The target was a bacterial XRE family transcriptional regulator.

Target sequence: MPSKPKPLQEIVAENVRRERTSLGISQEEFAARCGYHRTYIGAIERAERNITLSTLEALAAALKLDIKELLVRHD

Starting antibody Fv, numbered sequentially along each chain: VH: QVQLQQWGAGLLKPSETLSLTCAVYGVSRGGFVWYWIRQPPGKGLEWIGEILALGMVFYNPSLKSRVTISVDTSKNQFSLKLSSVTAADTAVYYCARMEMRKKKKRNPNYDIWGQGTMVTVSS VL: DIQMTQSPSSLSASVGDRVTITCRASQSNKHNGNWYQQKPGKAPKLLIYAKKSRYSGVPSRFSGSGSGTDFTLTISSLQPEDFATYYCQQLLFFDFTFGQGTKLEIK

Backbone model:
């Protein structure tokens, strides 16, 4: 049986975590700069939140990353 | 090719509001961040704030209470307002654009700067 | 808050010299670390991004290096057009943090 593609929440979660950790930034540091509580960033990175487009744009901006890069599958 | 041109009043009295506009010329696709940066005479560069094309803004905390950055996407313009100016706000003000990072792109991102506007706050 | 300490604040050198300017950030950042050149009356120009990468059109005599919180700009053989002020810069989150600048003057 063909595998199911990952849900978009999981793709975003994985991309945010990967890009944040590649910059050496803690979840707490990242959350503070985005104006969010650290637990919210943690929930996003665990794919536990269905975020708004405004939140997606803020995360991409904090990473200085084109927003579409948070949506790209990297399997 | 993309160019930035900026304008606004360059001589202000204390307590007035500084107002500058930056226009984007040339074909520009999304994925950019727009910046205001200033430089007092003989001193270093200070970031003021940034805005995304969809209107999300981020400000230098030291200026946040007095600064507003906005975008008019229909005119490809973004603006800076800095309220309650003093002599300490005398500086050259630059607008700038930075392309957002793209993982698969081999070419370097472009930084594009406006020509600068000297703003003097009289005593 | 991220603080950038740039050294030296000024430097006198001769054409042909090798010069090194250093910048120290209060926090480590693997991917950030830019160098700008500014001449009087002109906007800054990007020289080096991501600590080591030369921007398009920048002469090969300019190089960047760095690890951890420290990164450097080196000009291997100084030319007359290189006399300018140099700024390090770190992009972290929404903040642009600049060093205070290094004025490079002809001896």

All structures and binding outcomes below were predicted by computation, and none was measured experimentally.

## Candidate 1

Heavy Met98Asp + heavy Met100Asp + light His31Trp + light Phe94Tyr was predicted to weaken binding. In the starting design, heavy Met100 lay against target Lys64, Leu65 and Asp66, light His31 hydrogen-bonded to target Ser22, and light Phe94 contacted target Arg33 and Ala62. The candidate could not be placed reliably, but an acid near target Asp66 may have been repelled. The starting design remained the parent sequence.

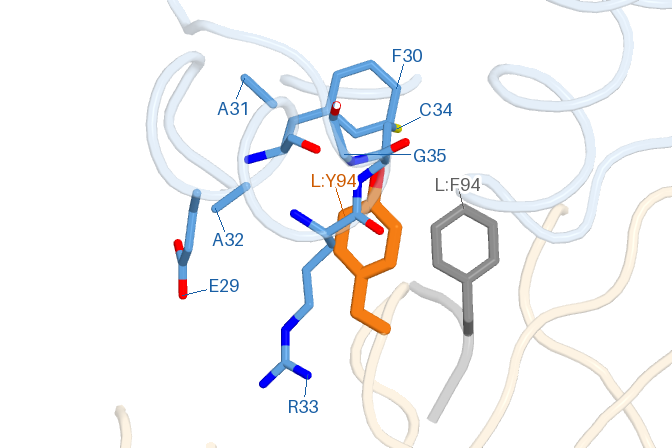
Light Phe94Tyr is overlaid on the parent pose near target Glu29 to Gly35, with the old side chain gray, the new one orange and target residues blue. Only one of the repeated predictions is pictured each time, with dashes for its possible hydrogen bonds; the text goes by what most predictions agree on, which may be fewer bonds.

## Candidate 2

Computed binding went down with heavy Gly30Tyr + heavy Leu52Val + heavy Met100Ala + heavy Arg101Lys. Heavy Arg101 had formed a salt bridge with target Glu19 and hydrogen bonds to the target backbone at Leu63, Lys64 and Asp66. No dependable complex emerged. Lysine keeps the charge but may not reproduce arginine's hydrogen bonding, while shortening heavy residues 52 and 100 may have cost packing.

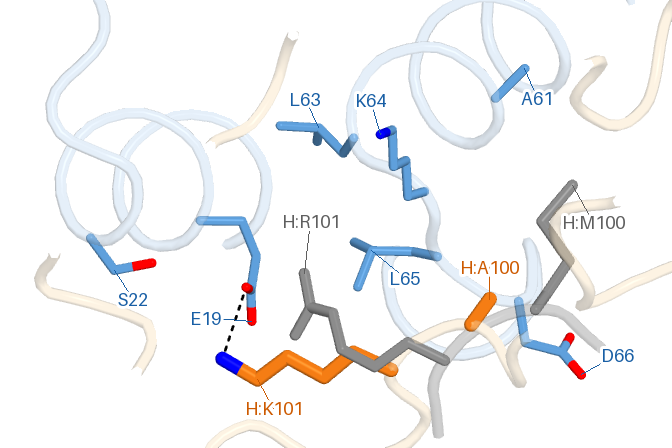
Heavy Arg101Lys + heavy Met100Ala is shown with target Glu19 and Leu63 to Asp66.

## Candidate 3

Heavy Arg101Val + light His31Ile + light Phe93Trp + light Phe94Leu was predicted to impair binding. The new contacts were uncertain, but valine could not preserve the salt bridge to target Glu19. Tryptophan may also have been too bulky where light Phe93 had met target Ile25, Phe30 and Arg33.

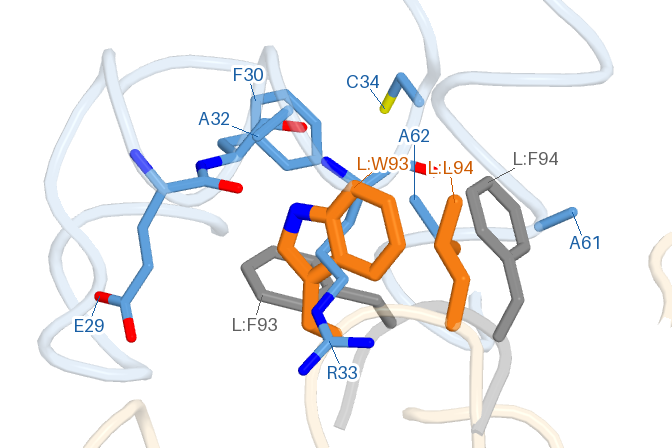
Light Phe93Trp + light Phe94Leu is overlaid on the parent pose near target Phe30, Arg33 and Ala62.

## Candidate 4

Heavy Lys102Thr was predicted to improve binding. The lysine had rested against target Asp66 but close to the like charge of target Lys68, whereas threonine only grazed target Asp66 and Glu69. A small, neutral side chain probably relieved the repulsion. Nearby, heavy Lys103 gained a backbone hydrogen bond to target Glu69, and heavy Met98 and Arg101 gained packing. This candidate became the parent sequence.

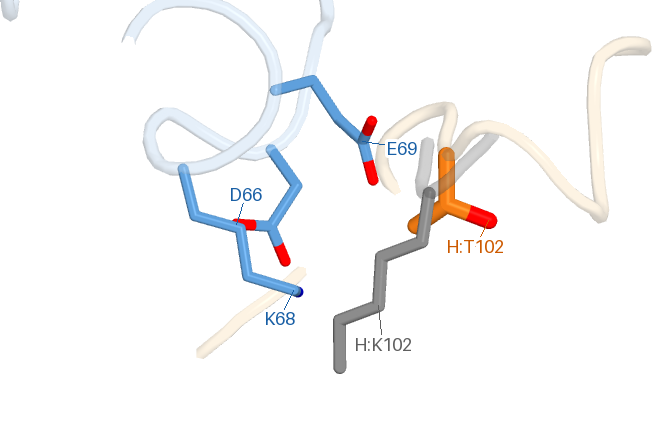
Heavy Lys102Thr is shown with target Asp66, Lys68 and Glu69.

## Candidate 5

Light Phe93Arg left predicted binding about the same. Phenylalanine had nestled among target Leu23, Ile25 and Ala62 to Lys64. Arginine instead hydrogen-bonded to the target backbone at Leu23 and Gly24 and formed a salt bridge with target Glu29. Polar contacts apparently offset the lost packing, and the edit was not kept.

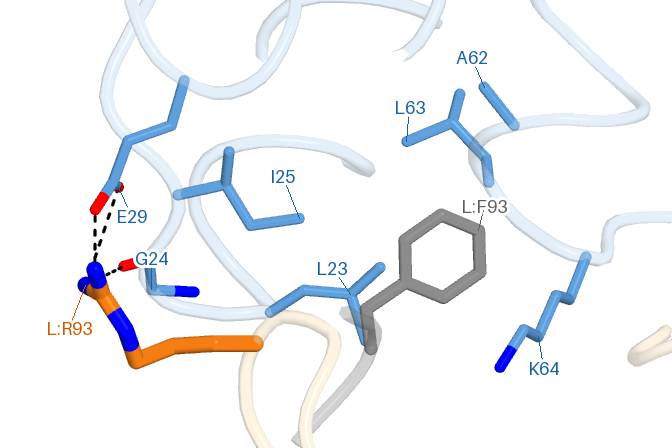
Light Phe93Arg is shown with target Leu23, Gly24, Ile25 and Glu29.

## Candidate 6

With heavy Glu50Ile + light Asp95Glu, predicted binding was weaker. Heavy Glu50 had formed a salt bridge with target Lys64, while light Asp95 only brushed target Arg33. Losing the bridge seemed the likelier cause, although no reliable structure supported this.

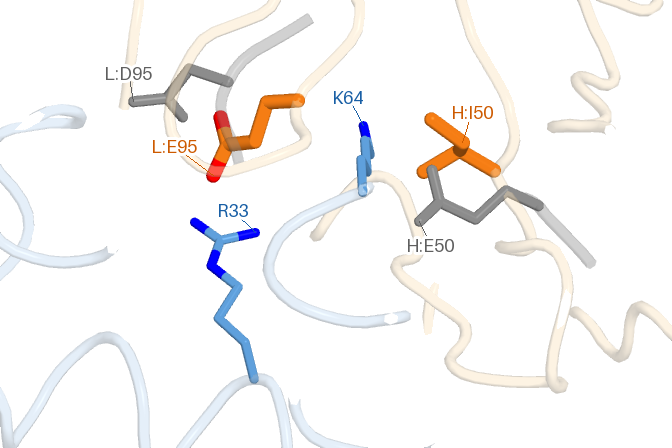
Heavy Glu50Ile + light Asp95Glu is overlaid on the parent pose beside target Arg33 and Lys64.

## Candidate 7

Heavy Phe58Tyr + light Phe94Ile made little difference to computed binding and was not retained. Tyrosine stayed against target Arg33 and added a hydrogen bond to its backbone. Isoleucine also touched that arginine, but lost phenylalanine's backbone hydrogen bond and its contacts with target Ile25 and Glu29. Gains and losses may have cancelled.

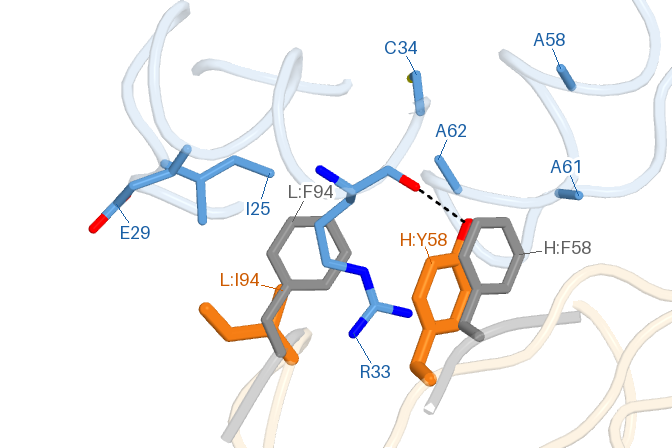
Light Phe94Ile + heavy Phe58Tyr is shown with target Ile25, Glu29 and Arg33.

## Candidate 8

Heavy Met56Tyr + heavy Arg101Phe was predicted to weaken binding. Heavy Met56 had lain against target Ala58 and Ala61, where a rigid ring might fit poorly. Phenylalanine could not replace the charge pairing between heavy Arg101 and target Glu19. The resulting arrangement was uncertain.

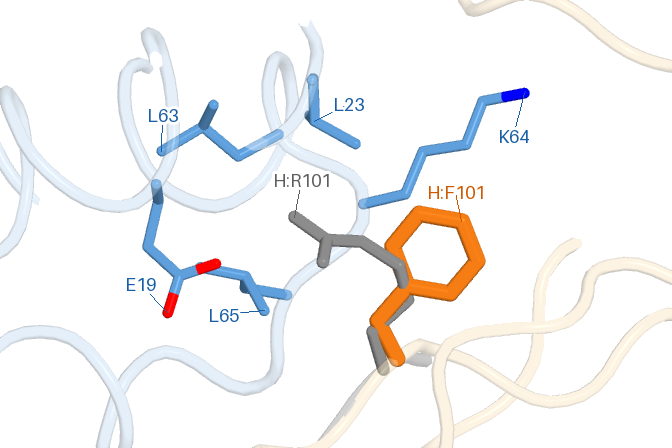
Heavy Arg101Phe is shown with target Glu19, Leu23 and Leu63 to Leu65.

## Candidate 9

Computed binding went down sharply with heavy Met100Tyr + heavy Thr102Glu + light Leu92Ser + light Phe94Met. No trustworthy pose was found. Tyrosine may have crowded target Lys64 and Leu65, and glutamate may have been repelled by target Asp66 and Glu69. The aromatic ring against target Ile25, Glu29 and Arg33 was also removed.

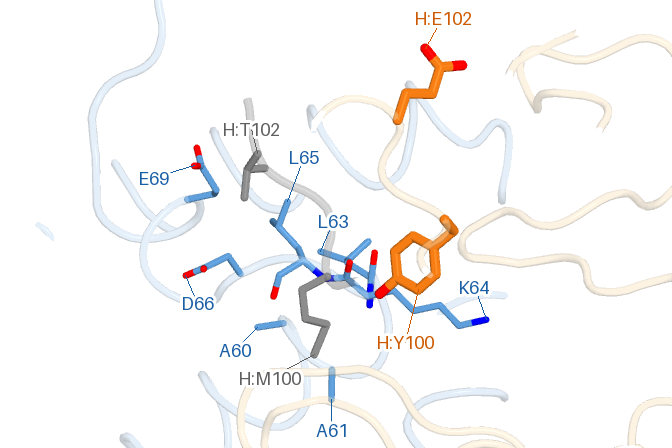
Heavy Met100Tyr + heavy Thr102Glu is overlaid on the parent pose near target Lys64, Leu65, Asp66 and Glu69.

## Candidate 10

Heavy Thr102Tyr + light Lys30His was predicted to impair binding. Light Lys30 had no persistent target contact, so the likelier explanation was that tyrosine was too large beside target Asp66 and Glu69. The new geometry was unresolved, however, and neither edit was tested alone.

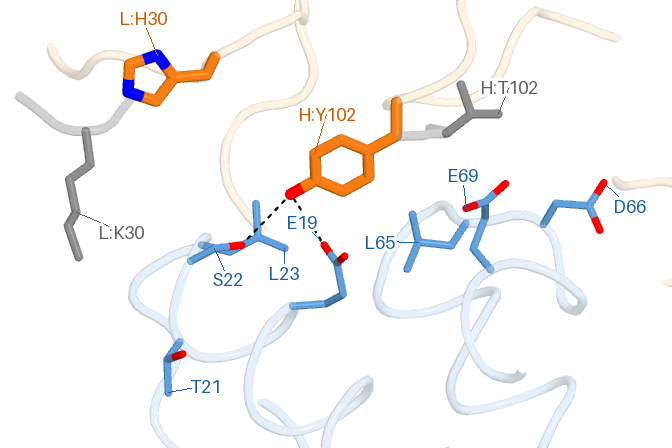
Heavy Thr102Tyr + light Lys30His is shown with target Ser22, Leu23, Asp66 and Glu69.

## Candidate 11

With heavy Met98Val + heavy Arg101Tyr + heavy Lys103Arg + light Phe93Met, predicted binding was far weaker. Heavy Met98, heavy Arg101 and light Phe93 had all contacted target Lys64. Disturbing them together while removing the bridge to target Glu19 may explain the drop, though the complex could not be modelled confidently.

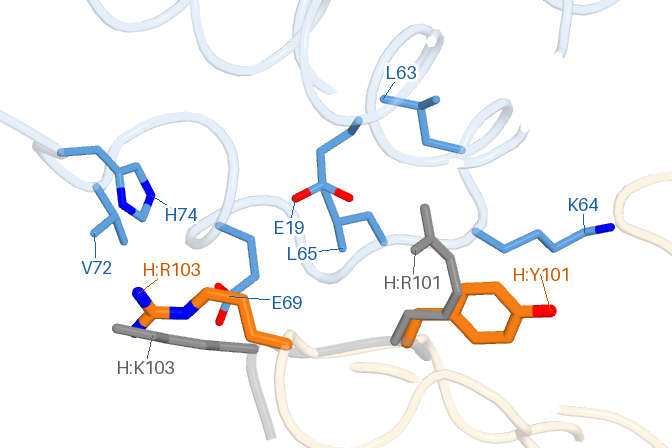
Heavy Arg101Tyr + heavy Lys103Arg is shown with target Glu19, Lys64 and Glu69.

## Candidate 12

Heavy Glu50Leu + light Asp95Trp was predicted to weaken binding. Leucine lost the salt bridge to target Lys64 and made no lasting contact. Tryptophan settled against target Arg33, while heavy Phe58 lost its contact there. Heavy residues 52 to 54 gained contacts with target Leu53 and Glu57, which apparently did not compensate.

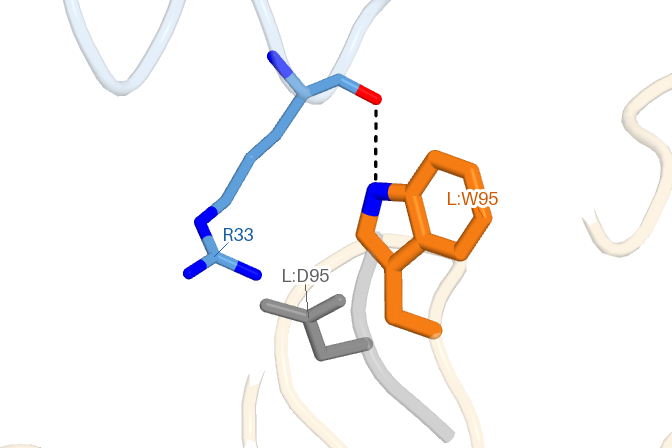
Light Asp95Trp is shown beside target Arg33, with the parent overlaid on the new pose.

## Candidate 13

Light Arg54Leu + light Phe94Thr left computed binding essentially unchanged and was not kept. Light residue 54 made no stable target contact in either form. Threonine retained packing against target Arg33 alone, suggesting, as in candidate 7, that light position 94 did not require a ring.

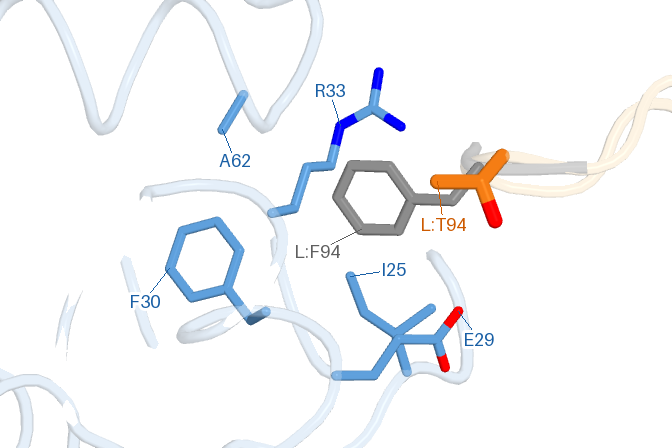
Light Phe94Thr is shown with target Ile25, Glu29 and Arg33.

## Candidate 14

Heavy Met100Pro + heavy Pro108Asn was predicted to strengthen binding greatly. Packing at heavy position 100 shifted from target Lys64 and Leu65 to Leu65 and Asp66. Heavy Asn108 hydrogen-bonded to the backbone of target Lys64, whereas the former proline had made no steady contact. Heavy Val33 also gained contact with target Ala61. Relocating the rigid proline may have shaped CDR-H3 to suit this target loop, but the two contributions were not separated. This candidate became the parent sequence.

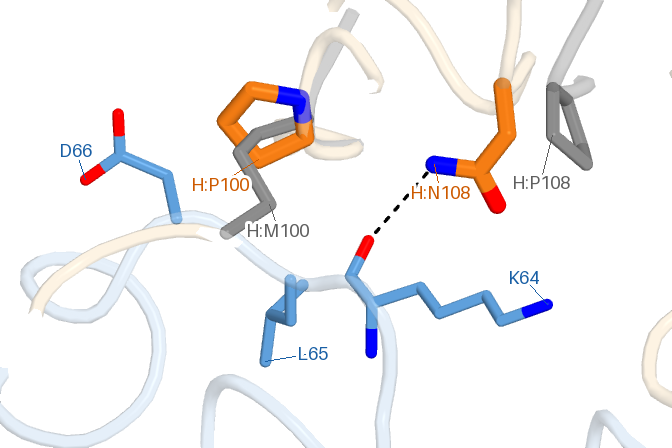
Heavy Met100Pro + heavy Pro108Asn is shown with target Lys64, Leu65 and Asp66.

## Candidate 15

With heavy Lys103Arg + light Leu91Val + light Leu92Arg + light Phe93Arg, computed binding went up. Heavy Arg103 kept the backbone hydrogen bond to target Glu69, and light Val91 and Arg92 made no persistent contacts. Light Arg93 stayed against target Leu23 and traded its other contacts for a salt bridge with target Glu29, while light Phe96 gained packing against target Lys64. Because light Phe93Arg alone had been neutral, the gain probably depended on the accompanying edits or the newer parent sequence. All four edits were kept.

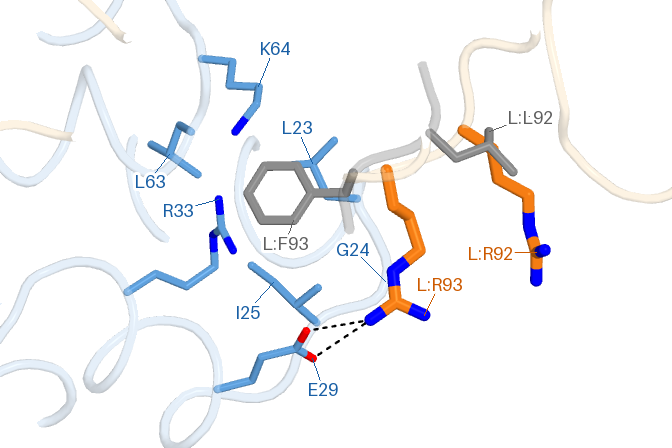
Light Phe93Arg + light Leu92Arg is shown with target Leu23, Glu29, Arg33 and Lys64.

## What the predictions favored

Candidate 15 was the best design overall, with far stronger predicted binding than the start. It also carried the edits from candidates 4 and 14.

Final sequence: VH: QVQLQQWGAGLLKPSETLSLTCAVYGVSRGGFVWYWIRQPPGKGLEWIGEILALGMVFYNPSLKSRVTISVDTSKNQFSLKLSSVTAADTAVYYCARMEPRTRKKRNNNYDIWGQGTMVTVSS VL: DIQMTQSPSSLSASVGDRVTITCRASQSNKHNGNWYQQKPGKAPKLLIYAKKSRYSGVPSRFSGSGSGTDFTLTISSLQPEDFATYYCQQVRRFDFTFGQGTKLEIK

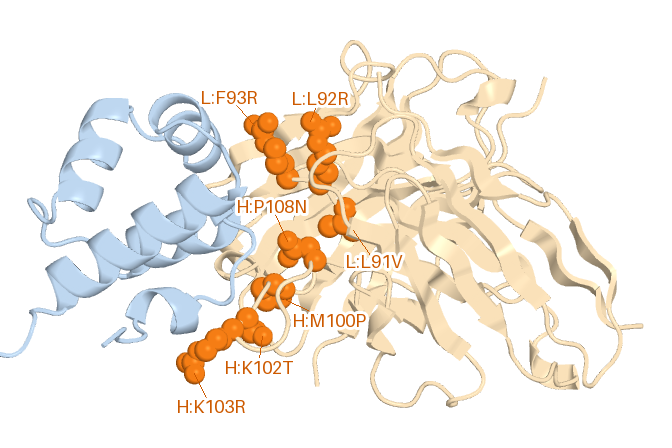
The final complex is shown with the target pale blue, the binder pale orange and side chains that differ from the start as orange spheres.

The predictions favored a binder that gripped the target's Lys64 to Asp66 loop and paired with the surrounding charges. Arginine at heavy 101 bonded to that backbone and, along with heavy Arg106, to target Glu19. Glutamate at heavy 50 bridged target Lys64 and Arg33. Proline at heavy 100 with asparagine at heavy 108 was favored, as was small, neutral threonine at heavy 102.

Hydrophobic side chains at heavy 33, 52, 54 and 58 covered the target around Arg33, Tyr36 and alanines 58, 61 and 62. Light 93 accepted either aromatic packing or an arginine reaching target Glu29, and light 94 tolerated smaller residues that still touched target Arg33.

The predictions argued against replacing heavy Arg101, making heavy 50 hydrophobic, or putting acidic or bulky aromatic residues at heavy 100 or 102, although each caution came from candidates carrying several edits.